# Reading a nanobody's interface with a glyoxalase

The starting design is a 112-residue nanobody modelled against a glyoxalase from Actinomycetes, possibly just one domain of that protein.

Target sequence: MSSELRPKLLVSDADSAIDFYTQALGAELILRIADDHGVVNHAELTLDSVVFALAQSVEEWGWNDPESVGGSPVLIMLTVSDPDATVGHMVKHGAELVIPVDNRPYGKRQGRVKDPFGHLWVISGEPR

Starting nanobody: EVQLVESGGGLVQAGGSLRLSCVASGITISDRPMAWYRQPPGNERDWVATIGNSWTTYADSVKGRFTVSRDNAKNTLYLQMNSLEPEDTATYYCWDRKLRIWGQGTLVTVSS

Predicted complex (target, then binder):
Amino acid sequence: MSSELRPKLLVSDADSAIDFYTQALGAELILRIADDHGVVNHAELTLDSVVFALAQSVEEWGWNDPESVGGSPVLIMLTVSDPDATVGHMVKHGAELVIPVDNRPYGKRQGRVKDPFGHLWVISGEPR
Amino acid sequence: EVQLVESGGGLVQAGGSLRLSCVASGITISDRPMAWYRQPPGNERDWVATIGNSWTTYADSVKGRFTVSRDNAKNTLYLQMNSLEPEDTATYYCWDRKLRIWGQGTLVTVSS
Repeated sequence: MSSELRPKLLVSDADSAIDFYTQALGAELILRIADDHGVVNHAELTLDSVVFALAQSVEEWGWNDPESVGGSPVLIMLTVSDPDATVGHMVKHGAELVIPVDNRPYGKRQGRVKDPFGHLWVISGEPR
Repeated sequence: EVQLVESGGGLVQAGGSLRLSCVASGITISDRPMAWYRQPPGNERDWVATIGNSWTTYADSVKGRFTVSRDNAKNTLYLQMNSLEPEDTATYYCWDRKLRIWGQGTLVTVSS
């Protein structure tokens, strides 16, 4: 038996976030649960073998998105085969480049982007 | 000015079909998810369906009977409603969450 960790990203607009992650990362929407008012309480996206979740922020529950609180306390590390292409796709679809992709002294090729919902991503791969 | 204008509502017998349209101006509907809601008489608005870039989702009560689609060239959102039931009677609205804008609605009445 092994542990599994699935981050659940809080966003101000869940459906727009689904569109972003499907377009920019090639993720696939596998589950979307909304209440009668259309508020998405849970959605799941798969990216290769990885599953992550998202939900609409709900202030009453303390579910705050990064932009509403002025930043994110979390860096999401994503390992990909081509960090240059992945960062390029994310920026093309509206992410902000924070740190350009480059070879790092610790032996990885990495860049950092902020997605349109304020979540911070470290896109990592092997050096060229 | 951003406007969403629904049309195509009317009186229809149970088991019938109806297609609603929502013409958008001031926004490009292909750039964002778009949704249909409905407000039955005397009740709150309920979510009906959402269409995104490569996905659609439906409320359980309409799944299999309703189809959301859009024509990007006409900047128009559609709701095809089949096998209509009296409980589908409502004012139907299109919704742009990004700008938090509703249309004015189109009334659908399903008679038994």

Residues are numbered sequentially along each chain, without an antibody numbering scheme. Every structure and every effect on binding described here is predicted by computation, not measured.

The nanobody sits against an acidic helix and the neighboring strands and loops. Its P33, in CDR1, rests on the target's D15, S16 and D19. In CDR2, N53 hydrogen-bonds to target D19 and T22, W55 lies against D15, I18 and L29 while bonding to D19, and T57 leans on R32. From CDR3, R97 touches target D13. Framework residues Y37, E44, R45 and W47 meet the target's D36–G38 loop.

Each candidate makes one or two swaps in the working design, the best nanobody so far, and is compared with it.

## N53E+S54K

Q: What happens when N53E+S54K puts opposite charges side by side in CDR2?

A: The pair is predicted to be very harmful, and the starting design stays. N53 bonds to target D19 and T22, and S54 grazes T22, but the candidate has no reliable pose. Glutamate may be repelled by D19, although the lysine could share the blame.

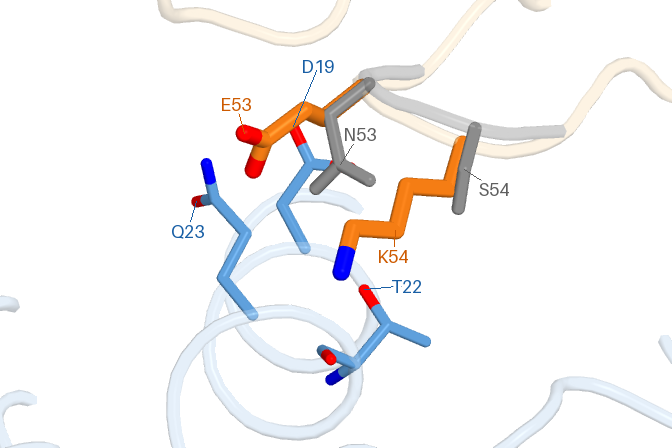
N53E+S54K is overlaid on the earlier pose near target D19, T22 and Q23, with old side chains gray, new ones orange and target residues blue. The close-ups each come from a single predicted structure, whose polar contacts are dashed; the text follows the consensus of the predictions, so the two can differ.

## T57Q+L99A

Q: How does T57Q+L99A fare, lengthening a polar side chain in CDR2 and trimming a nonpolar one in CDR3?

A: It is predicted to improve binding and becomes the working design. Q57 lies against target R32 just as threonine does, and neither leucine nor alanine at 99 keeps steady contact with the target. These contacts do not explain the gain, and neither swap can take sole credit.

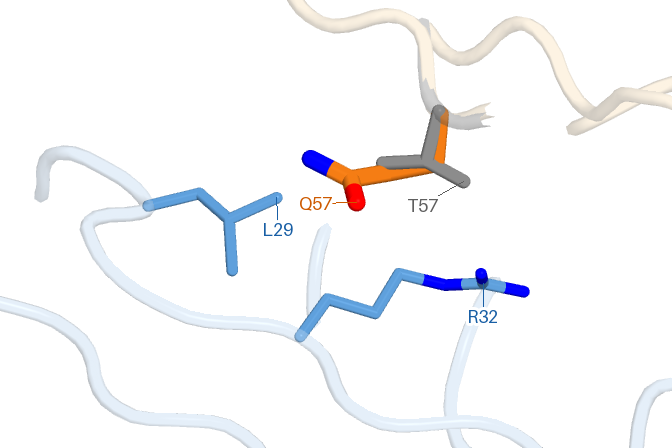
T57Q is shown beside target L29 and R32.

## S54T

Q: What does one extra methyl group do in the CDR2 swap S54T?

A: It is predicted to be harmless but no real help, so S54 stays. Serine and threonine both just brush target T22, which suggests that this edge of the interface has room for a small addition.

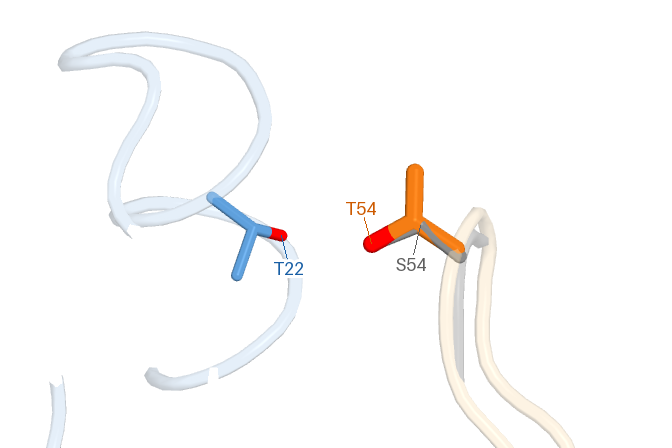
S54T is shown next to target T22.

## G52N+R97H

Q: How does the nanobody respond to G52N+R97H, in CDR2 and CDR3?

A: This candidate is far inferior by the score and is dropped. In the working design, G52 skims target D19, while R97 forms a salt bridge with D13 and a hydrogen bond to the backbone of S12. No dependable pose remains after the swaps. Asparagine may crowd the helix, and the shorter, mostly neutral histidine is probably a poor partner for D13.

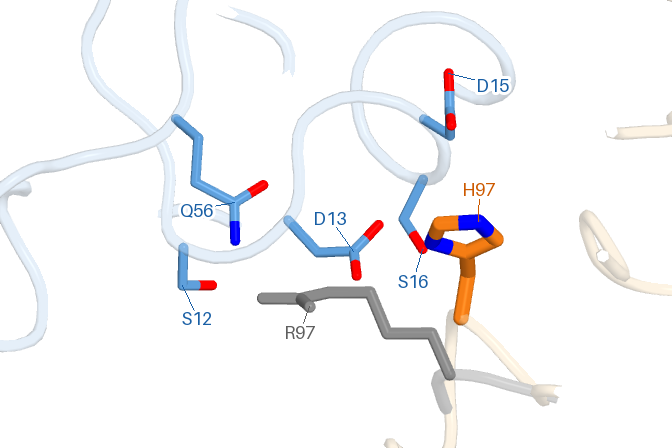
R97H is shown among target S12, D13, D15, S16 and Q56.

## R32Q+N53R

Q: What follows when R32Q+N53R removes an arginine from the nanobody's CDR1 and adds one to CDR2?

A: The swaps are predicted to impair binding and are not kept. The nanobody's residue 32 hardly reaches target D19 in either form. R53 gains a salt bridge to D19, and R97 gains one to target D15, but asparagine's side-chain hydrogen bonds to D19 and T22 disappear. Extra salt bridges evidently do not guarantee a better design.

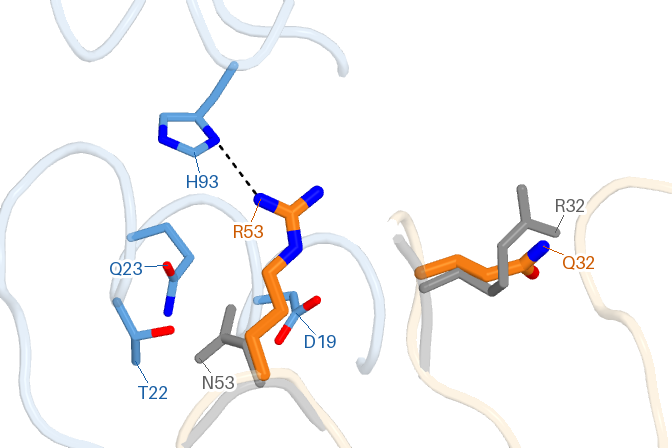
R32Q+N53R is shown with target D19, T22, Q23 and H93.

## N53R+S54G

Q: Where does N53R+S54G leave the design, with arginine now next to glycine in CDR2?

A: By the score it is inferior, so the working design stands. R53 again pairs with target D19, and a backbone hydrogen bond to Q23 appears. The bond to T22 is lost, as is the light touch from residue 54. Two setbacks sharing R53 suggest that arginine fits poorly here, though neither tests it alone.

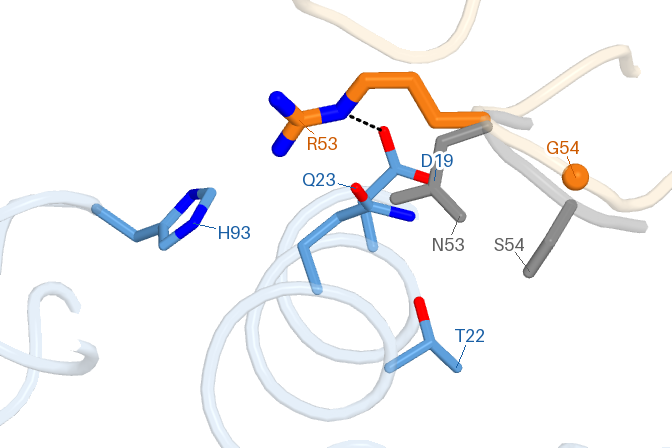
N53R+S54G is shown with target D19, T22, Q23 and H93.

## G52D+Q57F

Q: What comes of adding an acid and an aromatic ring to CDR2 with G52D+Q57F?

A: The combination is predicted to impair binding severely and is set aside. G52 sits close to target D19 and Q57 rests on R32, but the candidate cannot be placed with confidence. Aspartate would bring both bulk and a like charge toward D19. The phenylalanine's own effect cannot be separated out.

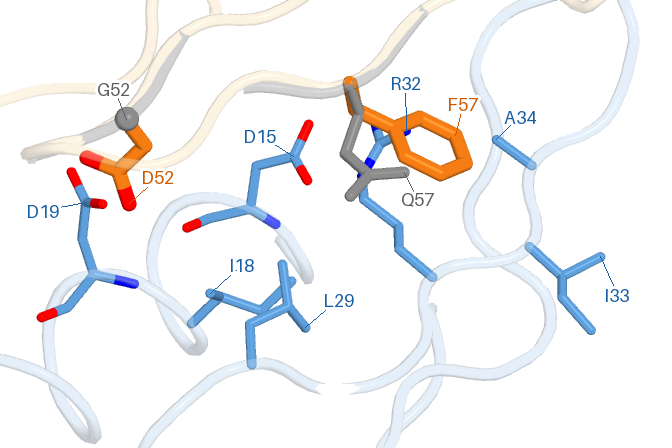
G52D+Q57F is overlaid on the earlier pose near target D15, I18, D19, L29 and R32.

## R97L

Q: What if R97L alone replaces the CDR3 arginine with a nonpolar side chain?

A: Leucine is predicted to be very harmful, so R97 remains. The model no longer settles on a trustworthy complex. Leucine can supply neither arginine's salt bridge to target D13 nor its hydrogen bond to the S12 backbone. Because this swap comes alone, it points to those polar contacts as an anchor.

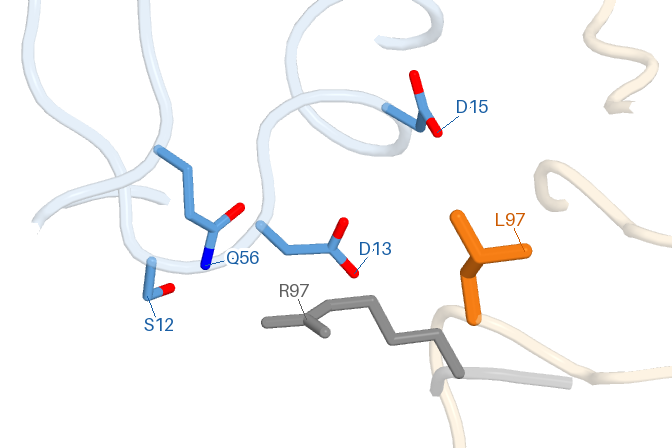
R97L is shown near target S12, D13, D15 and Q56.

## Q57M

Q: How does Q57M, a less polar side chain of similar length, suit CDR2?

A: Methionine is inferior by the score, and Q57 stays. The nanobody adopts another pose, in which residue 57 leaves target R32 and lies against S16, F20 and P116. Methionine may prefer those more hydrophobic surroundings, but the new arrangement does not make up for the old one.

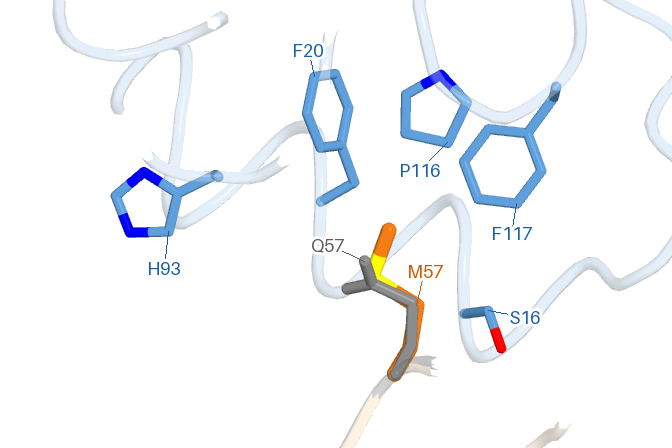
Q57M is shown near target S16, F20 and P116, with the earlier nanobody overlaid on the candidate's pose.

## P33I

Q: What happens in CDR1 when P33I trades a ring for a branched chain?

A: The swap is predicted to impair binding greatly and is discarded. Proline nestles against target D15, S16 and D19, whereas isoleucine yields no convincing pose. Proline is compact and restricts the backbone, so either its fit or its hold on the loop's shape may matter.

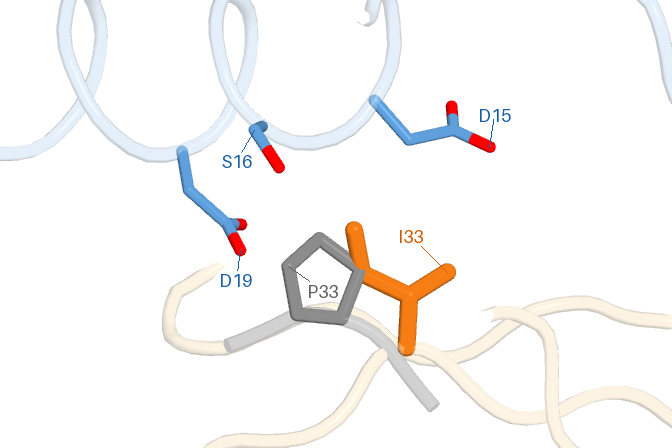
P33I is shown against target D15, S16 and D19.

## T50N+G52L

Q: What is the effect of T50N+G52L, two swaps near the start of CDR2?

A: Together they are predicted to be very harmful, and neither is kept. T50 lightly touches target D15 and R32, and G52 lightly touches D19, but the candidate's placement is unreliable. Leucine may need space that glycine leaves empty, though T50N could also contribute.

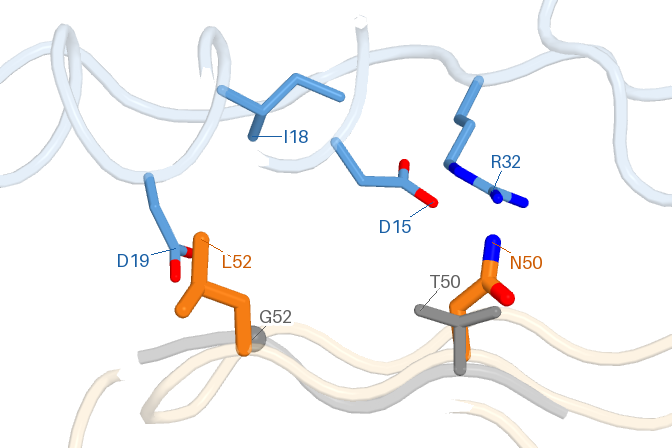
T50N+G52L is overlaid on the earlier pose near target D15, I18, D19 and R32.

## P33H

Q: How does a polar ring do in CDR1, with P33H?

A: P33H is far inferior by the score, so proline stays. Histidine could in principle hydrogen-bond to target D15, S16 or D19, the residues proline rests on, yet no credible pose emerges. Shape seems to count for more here than polarity.

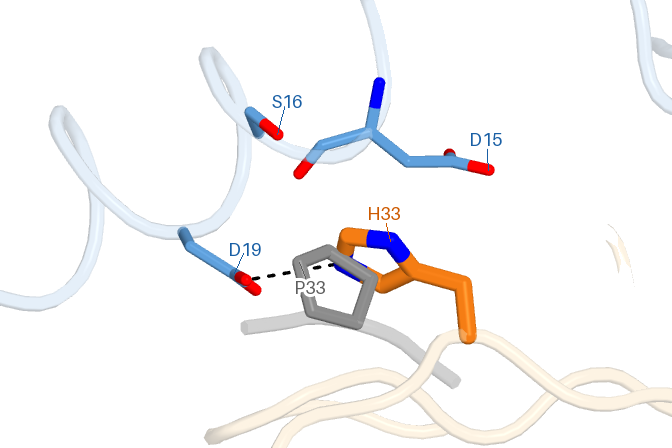
P33H is shown against target D15, S16 and D19.

## Q57D

Q: What does Q57D do by placing a short, acidic side chain in CDR2?

A: It is predicted to improve binding greatly and becomes the working design. Like glutamine, D57 lies against target R32, but it also forms a salt bridge with it. Elsewhere, the nanobody's W47 loses contact with R32, and N53 gives up one of its hydrogen bonds to target D19. The matched charges probably outweigh those losses.

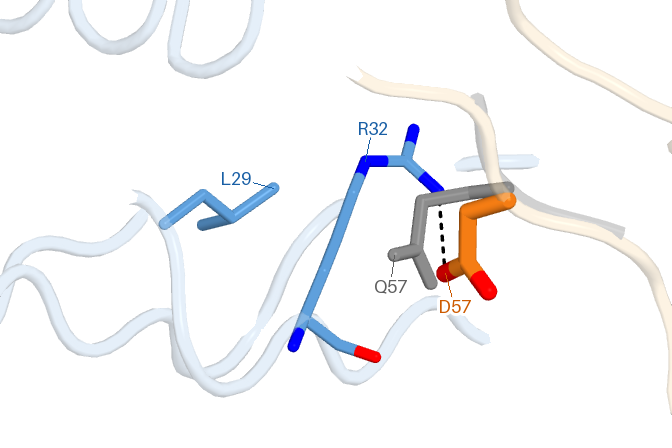
Q57D is shown beside target L29 and R32.

## G52Q

Q: What happens when G52Q alone gives this CDR2 position a side chain?

A: Glutamine is predicted to be very harmful, and G52 is retained. Glycine's slight contact with target D19 gives way to a complex too uncertain to interpret. Asparagine, aspartate and leucine here also accompany large setbacks, but this swap isolates the position. The likely need is for empty space, or for a backbone shape that glycine adopts easily.

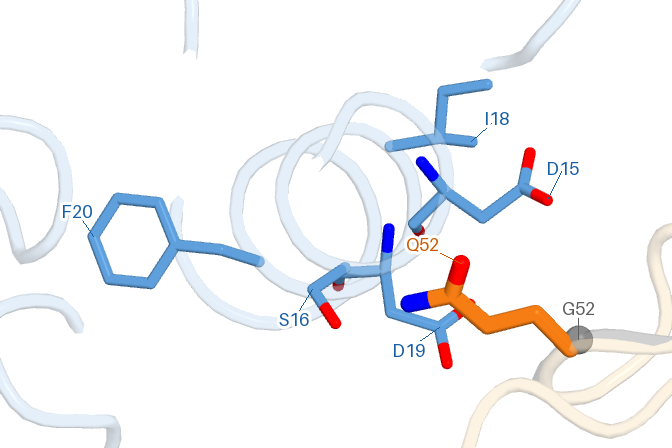
G52Q is overlaid on the earlier pose near target D15, S16, I18, D19 and F20.

## N53Q

Q: How does N53Q fare, extending the CDR2 amide by one carbon?

A: The swap is predicted to be essentially harmless, with no clear gain, so N53 stays. Q53 keeps its backbone hydrogen bond to target D19 and still lies against D19 and Q23. It loses asparagine's bonds to T22 and the D19 backbone. Those bonds therefore seem dispensable, and their loss alone is unlikely to explain the arginine candidates.

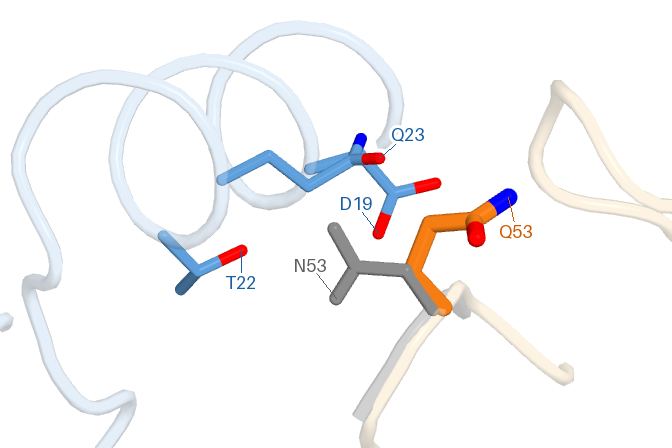
N53Q is shown with target D19, T22 and Q23.

## T50Q+D57W

Q: What follows from enlarging two CDR2 residues with T50Q+D57W?

A: The candidate is far inferior by the score and is not carried forward. It has no dependable pose. Tryptophan cannot reproduce D57's salt bridge to target R32, and glutamine may crowd the spot where T50 brushes D15 and R32. Either could be responsible.

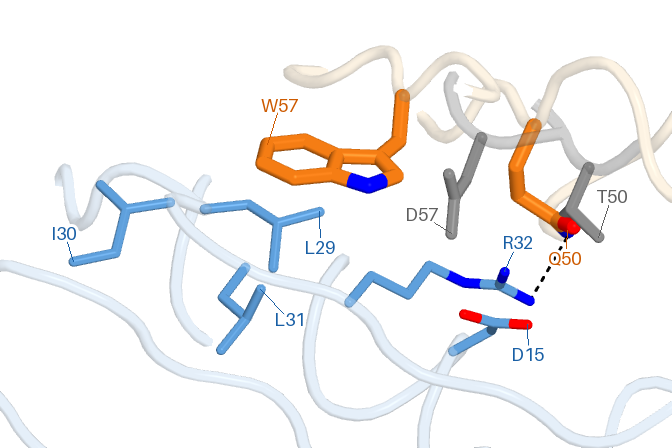
T50Q+D57W is shown near target D15, L29, L31 and R32.

## P33Y

Q: What does a large aromatic side chain do in CDR1, with P33Y?

A: Tyrosine is predicted to impair binding severely, so P33 remains. Proline's seat on target D15, S16 and D19 is replaced by no reliable arrangement. As with isoleucine and histidine, added bulk or lost rigidity is a plausible cause.

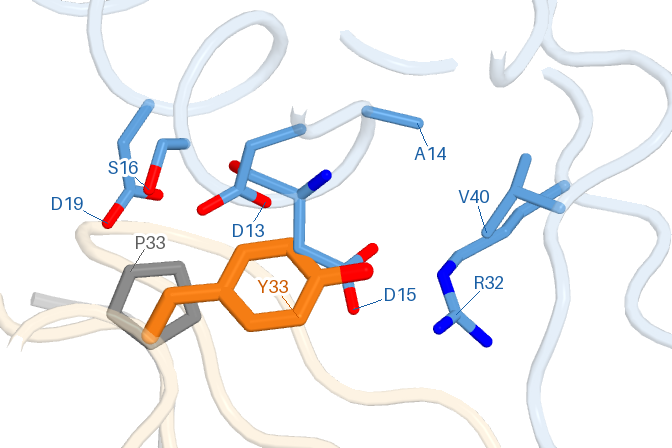
P33Y is overlaid on the earlier pose near target D13, D15, S16, D19 and R32.

## What the target wants

The best design overall comes from the Q57D candidate and differs from the start by T57D+L99A. It is far superior to the starting design by the score, and its interface is modelled with confidence.

Final nanobody: EVQLVESGGGLVQAGGSLRLSCVASGITISDRPMAWYRQPPGNERDWVATIGNSWTDYADSVKGRFTVSRDNAKNTLYLQMNSLEPEDTATYYCWDRKARIWGQGTLVTVSS

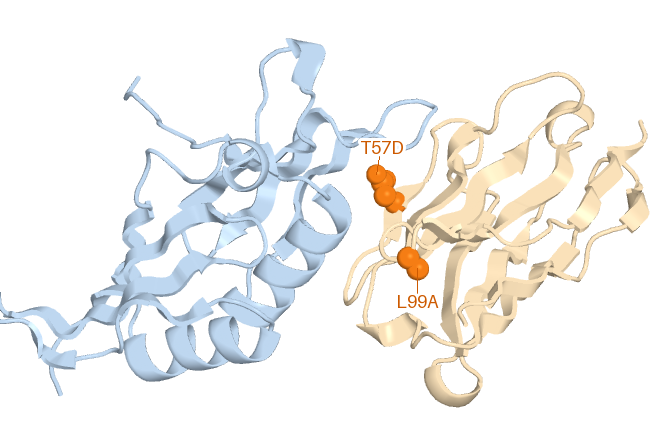
The final complex shows the target in pale blue and the nanobody in pale orange, with the T57D+L99A side chains as orange spheres.

The predictions favor a matched charge on either side of the target's helix: the nanobody's D57 against target R32, and its R97 against target D13 and the S12 backbone. Between them, they favor compact P33 on the helix and glycine at 52. A neutral amide suits position 53, and serine or threonine suits 54. A99 is carried along, but its own contribution is unknown.

The nanobody's W55 lies across target D15, I18, L29 and R32 and bonds to D19, while its Y37 and W47 hold the D36–G38 loop. These aromatic residues carry much of the modelled interface, though no candidate tests them.

The predictions argue against larger residues at 33 or 52, leucine in place of R97, and methionine at 57. Charges at 53, aromatics at 57 and changes at 50 also fare poorly, but only in paired swaps, so the case against them is weaker.